Antibody variants against a Leptospira HPt domain

The surface this antibody Fv covers is an almost entirely helical face of an HPt domain-containing protein from Leptospira, with a mix of hydrophobic, polar and charged side chains. All structures here are computed, and every outcome reflects how a prediction rates the interface, with nothing measured.

The target, possibly one domain of the full protein: MHLLIDWSRIESLVDMNDPEDQAWLKEMIASLLENMATRVENLDRLMLSKDPKDLQSELHQIKGVAANFGLAALSEVVIKAEALVKAGDVETSILEGKKFQGFGNPQNWNSKINSLRR

The starting binder: VH: QVQLVQSGAEVKKPGSSVKVSCKASGGRIDSPVSHWVRQAPGQGLEWMGEIILSSGDTDYNQRFKGRVTITADESTSTAYMELSSLRSEDTAVYYCARPELFSLTEGPAIWGQGTLVTVSS VL: DIVMTQTPLSLSVTPGQPASISCRSSQSFPPSNPNNLPHWYLQKPGQSPQLLIYEASKRASGVPDRFSGSGSGTDFTLKISRVEAEDVGVYYCMQMYGSSYTFGQGTKLEIK

Co-folded model of the target and the binder:
């Protein structure tokens, strides 16, 4: 799965030619990548434990982060997975959640994000 | 800096509805998550619900039993909270709140000024 | 709903002295995910709440280092190492783990 950041959202809100805006965005992207790696590890544990409350809470928080950063592909997956666990279908929620295991690997992010990270 | 500006105080009769608005302005970008929290006079804080402005996805405190409706207009970065079938115990200050910009947590950090809603006959 | 129980409900402190506020939850928060850990807010007189501590122990931007948070499981503590006059107000803990978010009852801090 390729992560697609909504660059139109980002570019409407920061000046990509302003060094202060670049530094600020670089720090935020680094924090996002670290957070996503941690959340993938948490989800891997939750897929084994299958606790519906823990899974629902984690998916809900990922949904908020995805919305905040404009991560459309992640938002679509996590909204679906959260709705499934809320409906009591933990097994299908886990299957849907597996689609974002790649979000924890920085190499799966597009080249523009990786350029800012360096 | 982002500011949340809420609509003005209201006086309502029991059985009616109130709709409070919350517009984000200033700062770099708005968080797309908006919470609503109320505080009755001399009492603590009570979470009412939340919305993701970009998707319209909502979650509600079940204690309101469908009396609360949260909506949004993403194009103006405005969230709305409507509370129906008002009772005297709904007299409270109603706050909107949002996480910090690019927050990695949903925790509300930026709060509006509050809107006093008085329900009296 | 997860109940958050604060103690004490009222606290009177001499300026410069420490203060400690406890928040106990009716359910344990998983230790492996710090995002589930409670937050702390201060509501100064006549003001909206402000975030002090998020995820049990992390200070929000601009919060002085005399504020600290700790805890795990069901027991969480907010500490002020040296209380100042500007710290007056009501302190709330908040959980965002359950399906509905809840606050503690509040702890009113006053200066002696």
């Amino acid at each position: 799965m390729h992560l697609l950041i909504d660059w139109s959202r980002i570019e409407s809100l920061v000046d990509m030619n302003d060094p202060e805006d670049q530094a600020w965005l670089k720090e935020m992207i680094a924090s996002l990548l670290e957070n996503m790696a941690t959340r993938v590890e948490n989800l891997d544990r939750l897929m084994l434990s299958k606790d519906p409350k823990d899974l629902q809470s984690e998916l809900h928080q990922i949904k908020g982060v995805a919305a905040n950063f404009g991560l459309a592909a992640l938002s679509e997956v996590v909204i679906k997975a959260e709705a499934l666990v809320k409906a009591g279908d933990v097994e299908t929620s886990i299957l849907e959640g597996k689609k974002f295991q790649g979000f924890g690997n920085p190499q799966n992010w597009n080249s523009k994000i990786n350029s800012l990270r360096r | 800096q982002v500011q949340l500006v809420q609509s003005g105080a209201e006086v309502k009769k029991p059985g009616s509805s109130v709709k409070v608005s919350c517009k984000a302005s200033g700062g770099r970008i708005d968080s797309p998550v908006s919470h609503w929290v109320r505080q009755a006079p001399g009492q603590g804080l009570e979470w009412m619900g939340e919305i993701i402005l970009s998707s319209g996805d909502t979650d509600y405190n079940q204690r309101f039993k469908g009396r609360v409706t949260i909506t949004a207009d993403e194009s103006t970065s405005t969230a709305y909270m409507e509370l129906s079938s008002l009772r005297s115990e709904d007299t409270a200050v109603y706050y909107c709140a949002r996480p910090e910009l690019f927050s990695l947590t949903e925790g509300p950090a930026i709060w509006g000024q509050g809107t006093l809603v008085t329900v009296s006959s | 709903d997860i109940v958050m129980t604060q103690t004490p409900l009222s606290l009177s402190v001499t300026p410069g002295q420490p203060a400690s506020i406890s928040c106990r939850s009716s359910q344990s928060f998983p230790p492996s995910n710090p995002n589930n850990l409670p937050h702390w807010y201060l509501q100064k007189p006549g003001q909206s709440p402000q975030l002090l501590i998020y995820e049990a122990s992390k200070r929000a931007s601009g919060v002085p280092d005399r504020f600290s948070g700790s805890g795990s499981g069901t027991d969480f503590t907010l500490k002020i190492s040296r209380v100042e006059a500007e710290d007056v107000g009501v302190y709330y803990c908040m959980q965002m783990y359950g399906s509905s978010y809840t606050f503690g009852q509040g702890t009113k801090l006053e200066i002696k």

Binder residues carry the label VH or VL, and unlabelled residues belong to the target. Numbering is sequential along each chain. Each variant is made from the reference, the best design so far, and compared with it.

With leucine in place of VH Ile52, predicted binding is about the same. Both side chains rest against Lys63 and Ala67 from CDR-H2, and leucine also reaches Ile79. Elsewhere VH Leu101 picks up Leu13, while VH Arg28 loses its salt bridge to Asp21 and VH Leu104 its backbone hydrogen bond with Arg39. Gains and losses may cancel, and the starting design remains the reference.

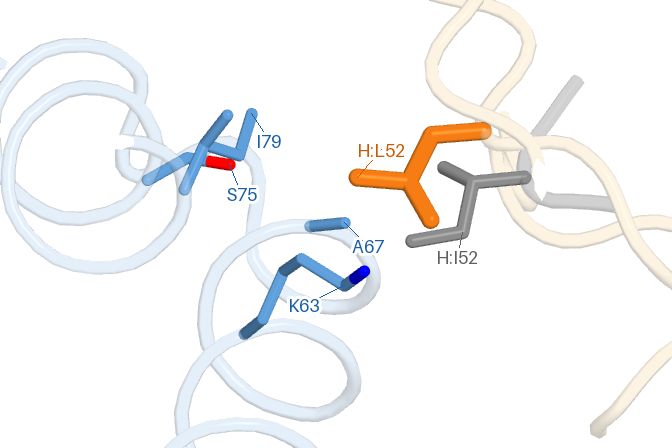
Leucine in place of VH Ile52 near Lys63, Ala67 and Ile79, with the old side chain gray, the new one orange and target residues blue. Dashes in these pictures mark polar contacts in a single prediction; the description keeps to bonds found in a majority of the models.

Asparagine in place of VH Ile52, together with isoleucine in place of VH Phe102, is predicted to diminish binding greatly. In the reference, VH Ile52 lies against Lys63 and Ala67, and the CDR-H3 phenylalanine sits among Trp24, Met28, Asn68 and Phe69. The variant cannot be placed reliably on the target, so its contacts are unknown. Losing a broad ring from this largely hydrophobic patch is a plausible cause, though the mutations are not tested separately. Both are dropped.

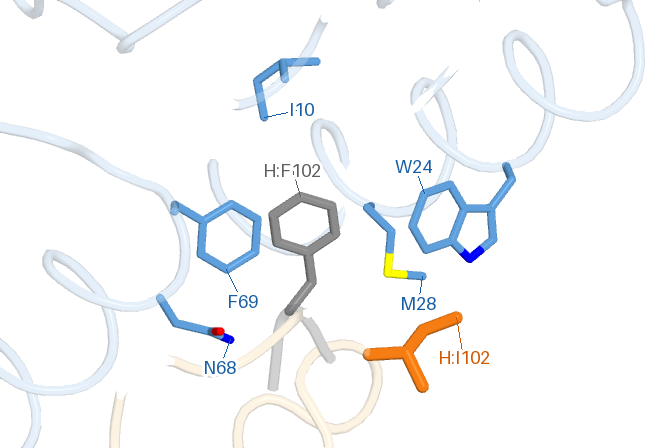
Isoleucine in place of VH Phe102, overlaid on the earlier pose beside Trp24, Met28, Asn68 and Phe69.

Histidine in place of VL Asn35 and arginine in place of VL Tyr101 leave predicted affinity level. In CDR-L1, histidine keeps the contact with Arg39 and adds Thr38, but a backbone hydrogen bond with Gln61 goes. In CDR-L3, arginine hydrogen-bonds to His60 as tyrosine does, suggesting that either donor can serve. The bonds from VH Leu104 to Arg39 and VH Glu106 to His60 disappear. The reference stands.

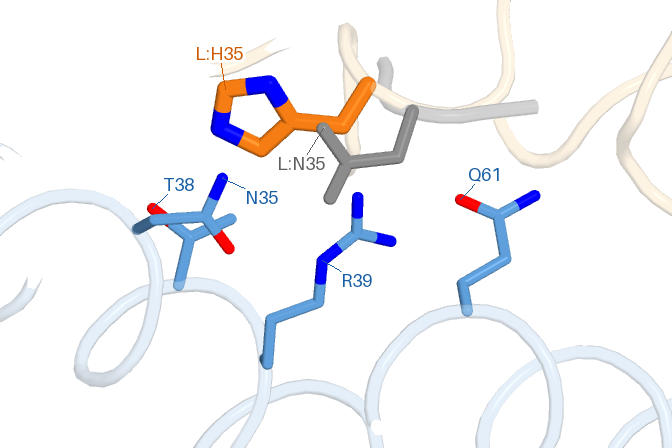
Histidine in place of VL Asn35, with the target's Asn35, Thr38, Arg39 and Gln61.

With serine in place of VH Asp30, predicted binding is stronger. This CDR-H1 position only grazes Arg9 before and after, so the contacts do not explain the gain. The variant becomes the reference.

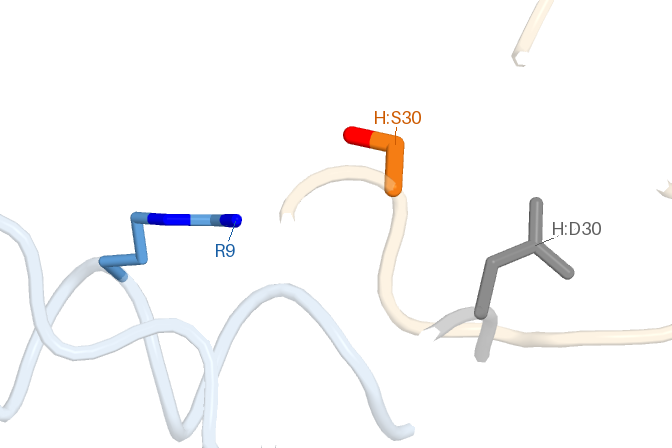
Serine in place of VH Asp30 near Arg9, with the old binder overlaid on the new pose.

Isoleucine in place of VH Val33 is predicted to boost binding. Valine meets Gly64 from CDR-H1, and isoleucine extends to Ala67 as well. Such small target residues leave room on the helix, which the extra methyl group probably fills. Nearby, VH Ser31 gains a hydrogen bond to Asn68 and VH Pro32 settles against Ala67, although VH Arg28 lets go of Leu13, Asp21 and Trp24. The mutation is carried forward.

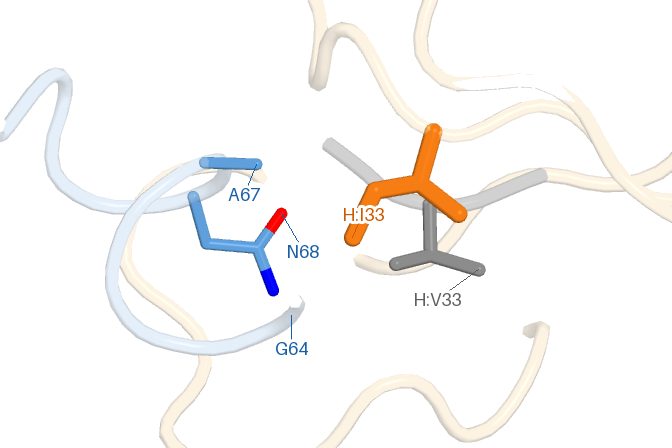
Isoleucine in place of VH Val33, with Gly64, Ala67 and Asn68.

Methionine in place of VH Ile29 makes little difference by the score. The longer, more flexible side chain keeps this CDR-H1 position on Leu13 and also reaches Arg9. That added contact seems to be worth little, and isoleucine stays.

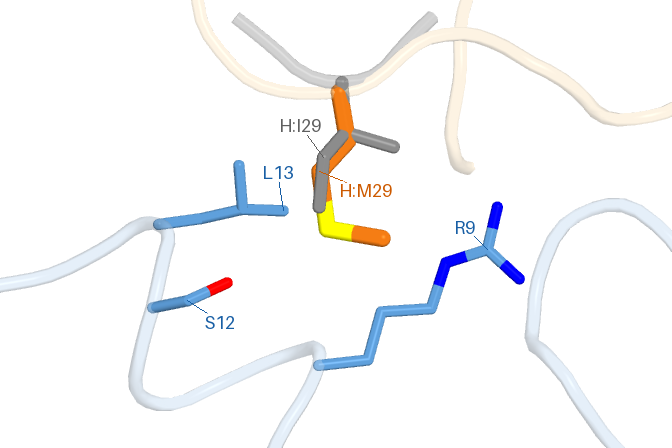
Methionine in place of VH Ile29, with Arg9, Ser12 and Leu13.

With glutamine in place of VH Asp59, predicted affinity falls. The CDR-H2 aspartate forms salt bridges with Lys63 and Lys86, and both touches and hydrogen-bonds to His60. Neutral glutamine retains only the hydrogen bond. Pairing with the lysines apparently outweighs any repulsion from nearby Glu82, and the reference keeps its aspartate.

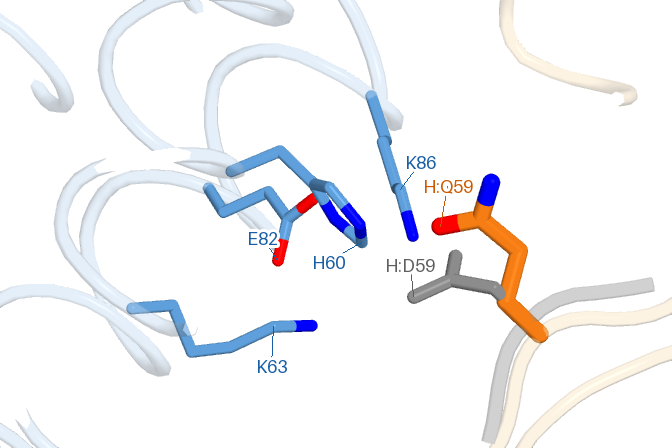
Glutamine in place of VH Asp59, with His60, Lys63, Glu82 and Lys86.

Leucine in place of VH Glu100 is expected neither to help nor to hurt. Either residue merely brushes Asn68 from CDR-H3, which may be why exchanging a charge for a hydrophobic group matters so little. The mutation is not kept.

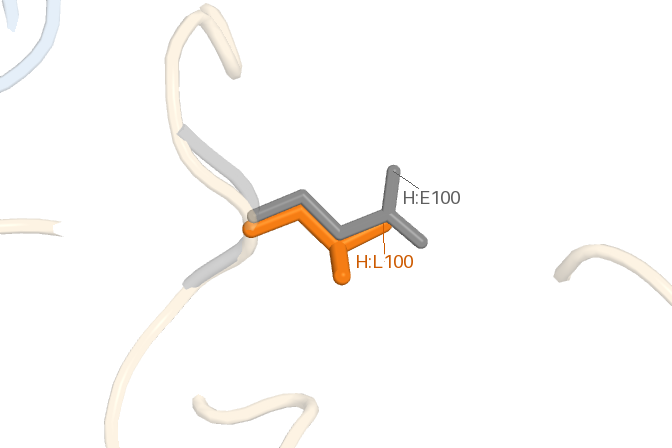
Leucine in place of VH Glu100, with no target residue near enough to draw.

A variant with phenylalanine in place of VH Pro32 and leucine in place of VH Glu106 is comparable to the reference by the score. The ring keeps proline's contact with Ala67 and spreads onto Arg9, Leu13 and Gly70. Leucine, in CDR-H3, stays on Gly64 and trades a hydrogen bond to His60 for contact with Val65. VH Arg28 regains Asp21, and Gln61 exchanges its hydrogen bond with VL Asn36 for a backbone one with VL Met96. The wider packing brings no net predicted gain, and neither mutation is retained.

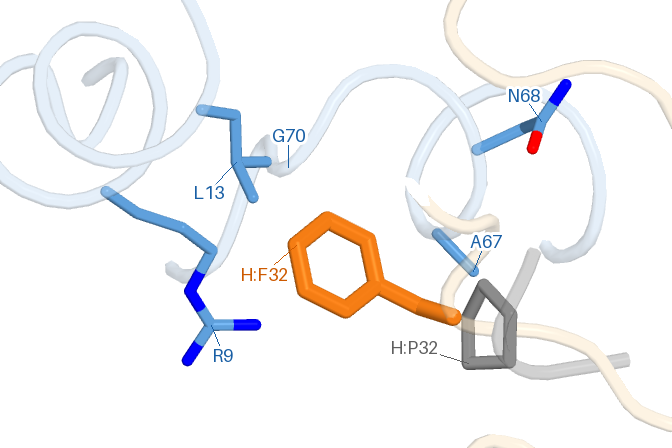
Phenylalanine in place of VH Pro32, with Arg9, Leu13, Ala67 and Gly70.

Isoleucine in place of VH Leu101 leaves predicted binding essentially unchanged. Leucine leans on Leu13 from CDR-H3, whereas its isomer only skims Asn68. This particular contact with Leu13 therefore looks dispensable. The reference stays as it is.

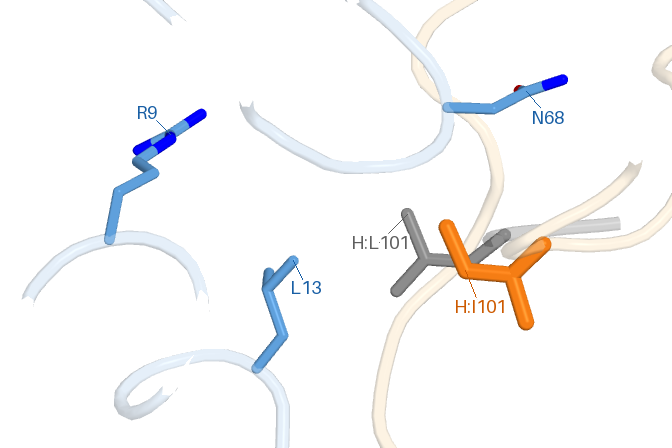
Isoleucine in place of VH Leu101, with Arg9, Leu13 and Asn68.

With aspartate in place of VH Ile52 and proline in place of VH Glu106, predicted affinity rises. Aspartate gives up isoleucine's packing against Lys63 and Ala67 and hardly reaches the latter. Proline loses the hydrogen bond to His60 but lies against Gln61 as well as Gly64, and VH Pro99 now meets Asn68. Proline may stiffen CDR-H3 in a useful shape, and an acid may suit the neighborhood of Lys63, but neither can be credited alone. Both enter the reference.

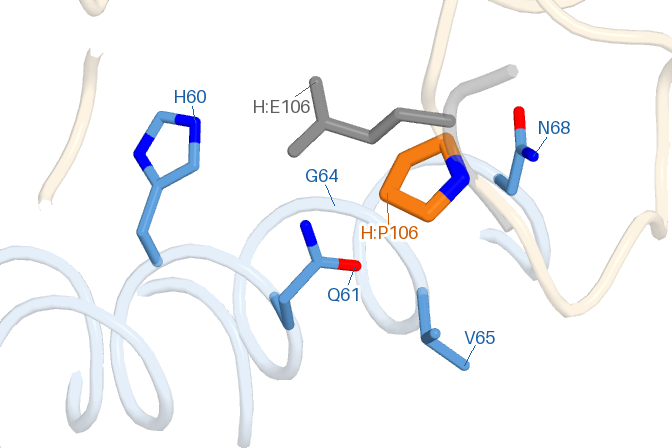
Proline in place of VH Glu106, with His60, Gln61, Gly64 and Val65.

Methionine in place of VH Phe102 and valine in place of VH Leu104 make predicted binding weaker. Methionine still touches Leu13, Trp24, Met28 and Phe69 and adds Leu25, but the main-chain hydrogen bond with Asn68 is lost. The shorter valine keeps the target's Ser31, Asn35 and Phe69 while falling short of Leu32. VL Gln27 gains a hydrogen bond to Lys53. The original pair probably fills the hydrophobic patch more snugly, though either mutation could be responsible. Both are discarded.

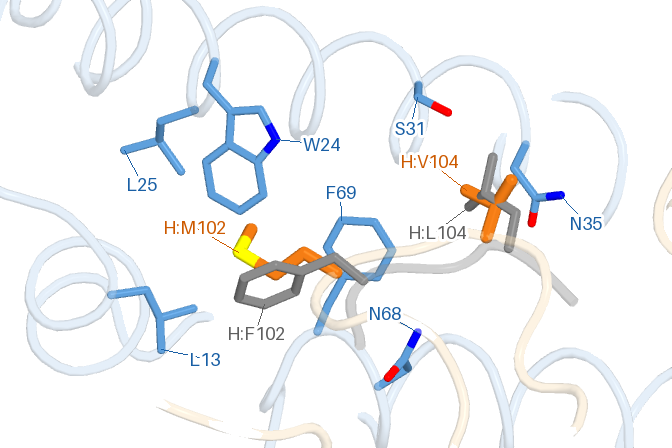
Methionine in place of VH Phe102 and valine in place of VH Leu104, with the target's Leu13, Trp24, Ser31, Asn35, Asn68 and Phe69.

With serine in place of VH Pro32 and serine in place of VL Asn33, predicted affinity holds steady. The VH serine loosens the contact with Ala67. The VL serine, in CDR-L1, loses a hydrogen bond to Glu58 and only grazes Asn42, Leu46 and Asp54. Contacts shift along CDR-H1: VH Arg28 pairs with Asp21, VH Ser30 takes over Leu13 from VH Ile29, VH Ser31 switches from Asn68 to Arg9, and VH Ile33 leaves Ala67. These changes may offset one another, and the reference is unchanged.

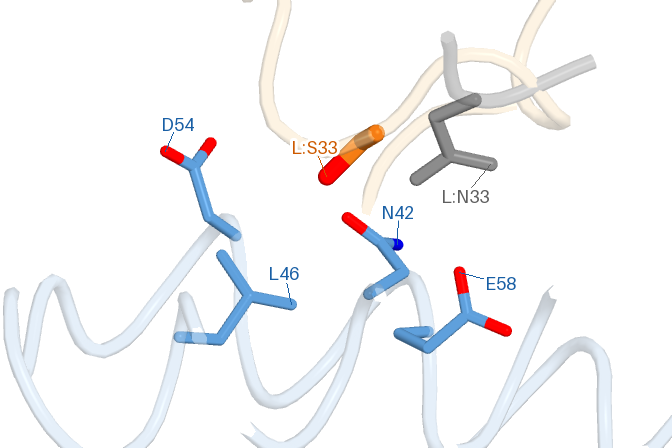
Serine in place of VL Asn33, with Asn42, Leu46, Asp54 and Glu58.

Leucine in place of VH Ser55, combined with arginine in place of VH Asp59, is expected to hurt binding. Leucine turns a glancing CDR-H2 contact with Ile79 into packing, and VL Gln27 bonds to Lys53. Arginine touches and hydrogen-bonds to His60 but forfeits the salt bridges to Lys63 and Lys86. Since glutamine alone at this position also weakens predicted binding, the missing acid is the likelier cause. Neither mutation goes forward.

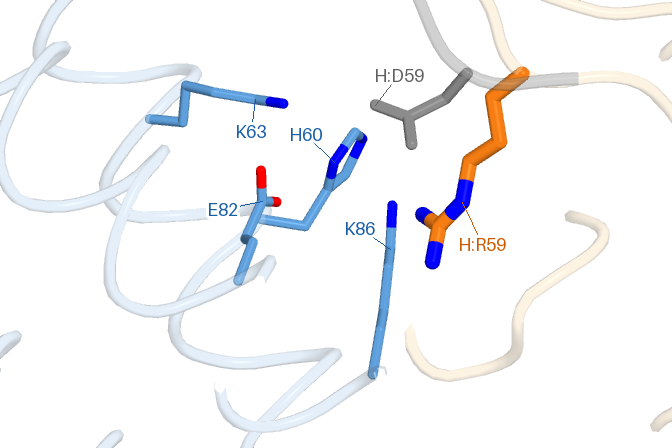
Arginine in place of VH Asp59, with His60, Lys63, Glu82 and Lys86.

A variant with serine in place of VH Pro32 and aspartate in place of VL Pro31 is superior by the score. Serine again eases off Ala67, while aspartate just reaches Arg45 from a CDR-L1 position that had no consistent contact. VH Arg28 engages Asp21 and Trp24, and VH Phe102 adds Val14, as VH Ile29 leaves Leu13 and VH Leu104 leaves Leu32. Attraction to Arg45 or freer loops could contribute, but neither mutation is tested alone. Both are kept.

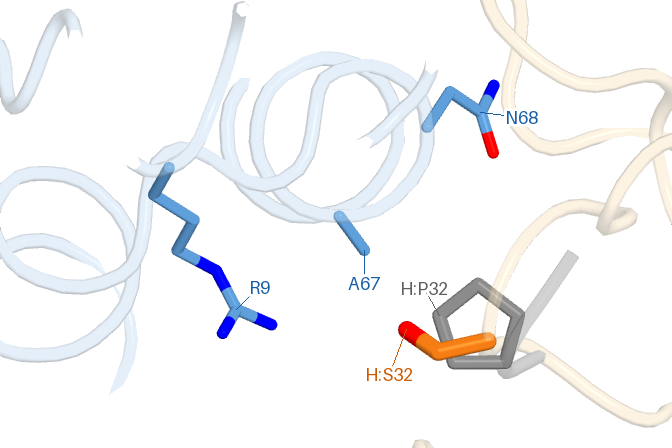
Serine in place of VH Pro32, with Arg9, Ala67 and Asn68.

This last variant is the best overall, with predicted binding far stronger than at the start and a confidently modelled interface. It carries VH Ser30, VH Ser32, VH Ile33, VH Asp52, VH Pro106 and VL Asp31.

Its sequence: VH: QVQLVQSGAEVKKPGSSVKVSCKASGGRISSSISHWVRQAPGQGLEWMGEIDLSSGDTDYNQRFKGRVTITADESTSTAYMELSSLRSEDTAVYYCARPELFSLTPGPAIWGQGTLVTVSS VL: DIVMTQTPLSLSVTPGQPASISCRSSQSFPDSNPNNLPHWYLQKPGQSPQLLIYEASKRASGVPDRFSGSGSGTDFTLKISRVEAEDVGVYYCMQMYGSSYTFGQGTKLEIK

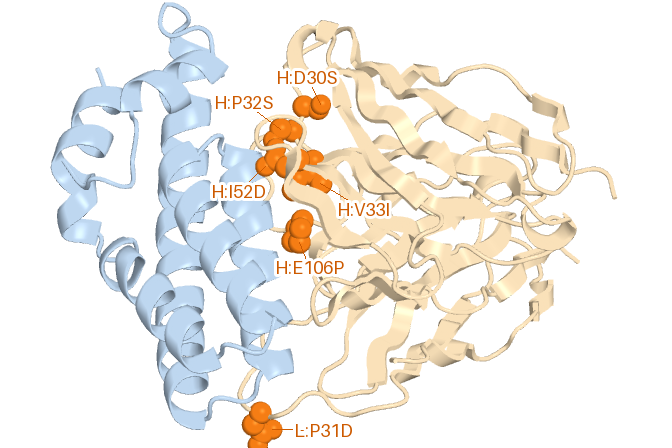
The whole final complex, with the target pale blue, the binder pale orange and side chains that differ from the start as orange spheres.

Against this target, the predictions favor large hydrophobic side chains in CDR-H3: aromatic VH Phe102 in the patch around Leu13, Trp24, Met28 and Phe69, with VH Leu104 alongside and the loop backbone bonded to Asn68. They favor an acid at VH position 59, facing Lys63 and Lys86, with VH Asp57 also pairing with Lys63. Over Gly64 and Ala67, isoleucine is preferred to valine at VH position 33. Polar groups complete the modelled interface, with VH Glu50 and VL Tyr101 bonding to His60, VL Tyr97 to Asp54, and VL Ser99 to Gln56 and Glu82.

The predictions also favor VH Ser30, for no evident reason, while VH Asp52 with VH Pro106, and VH Ser32 with VL Asp31, are supported only as pairs. They argue against neutralizing or reversing the charge of VH Asp59 and, on the evidence of paired mutations, against shrinking the CDR-H3 hydrophobic anchors. Extra bulk toward Arg9 adds contacts with no predicted benefit in the variants tried.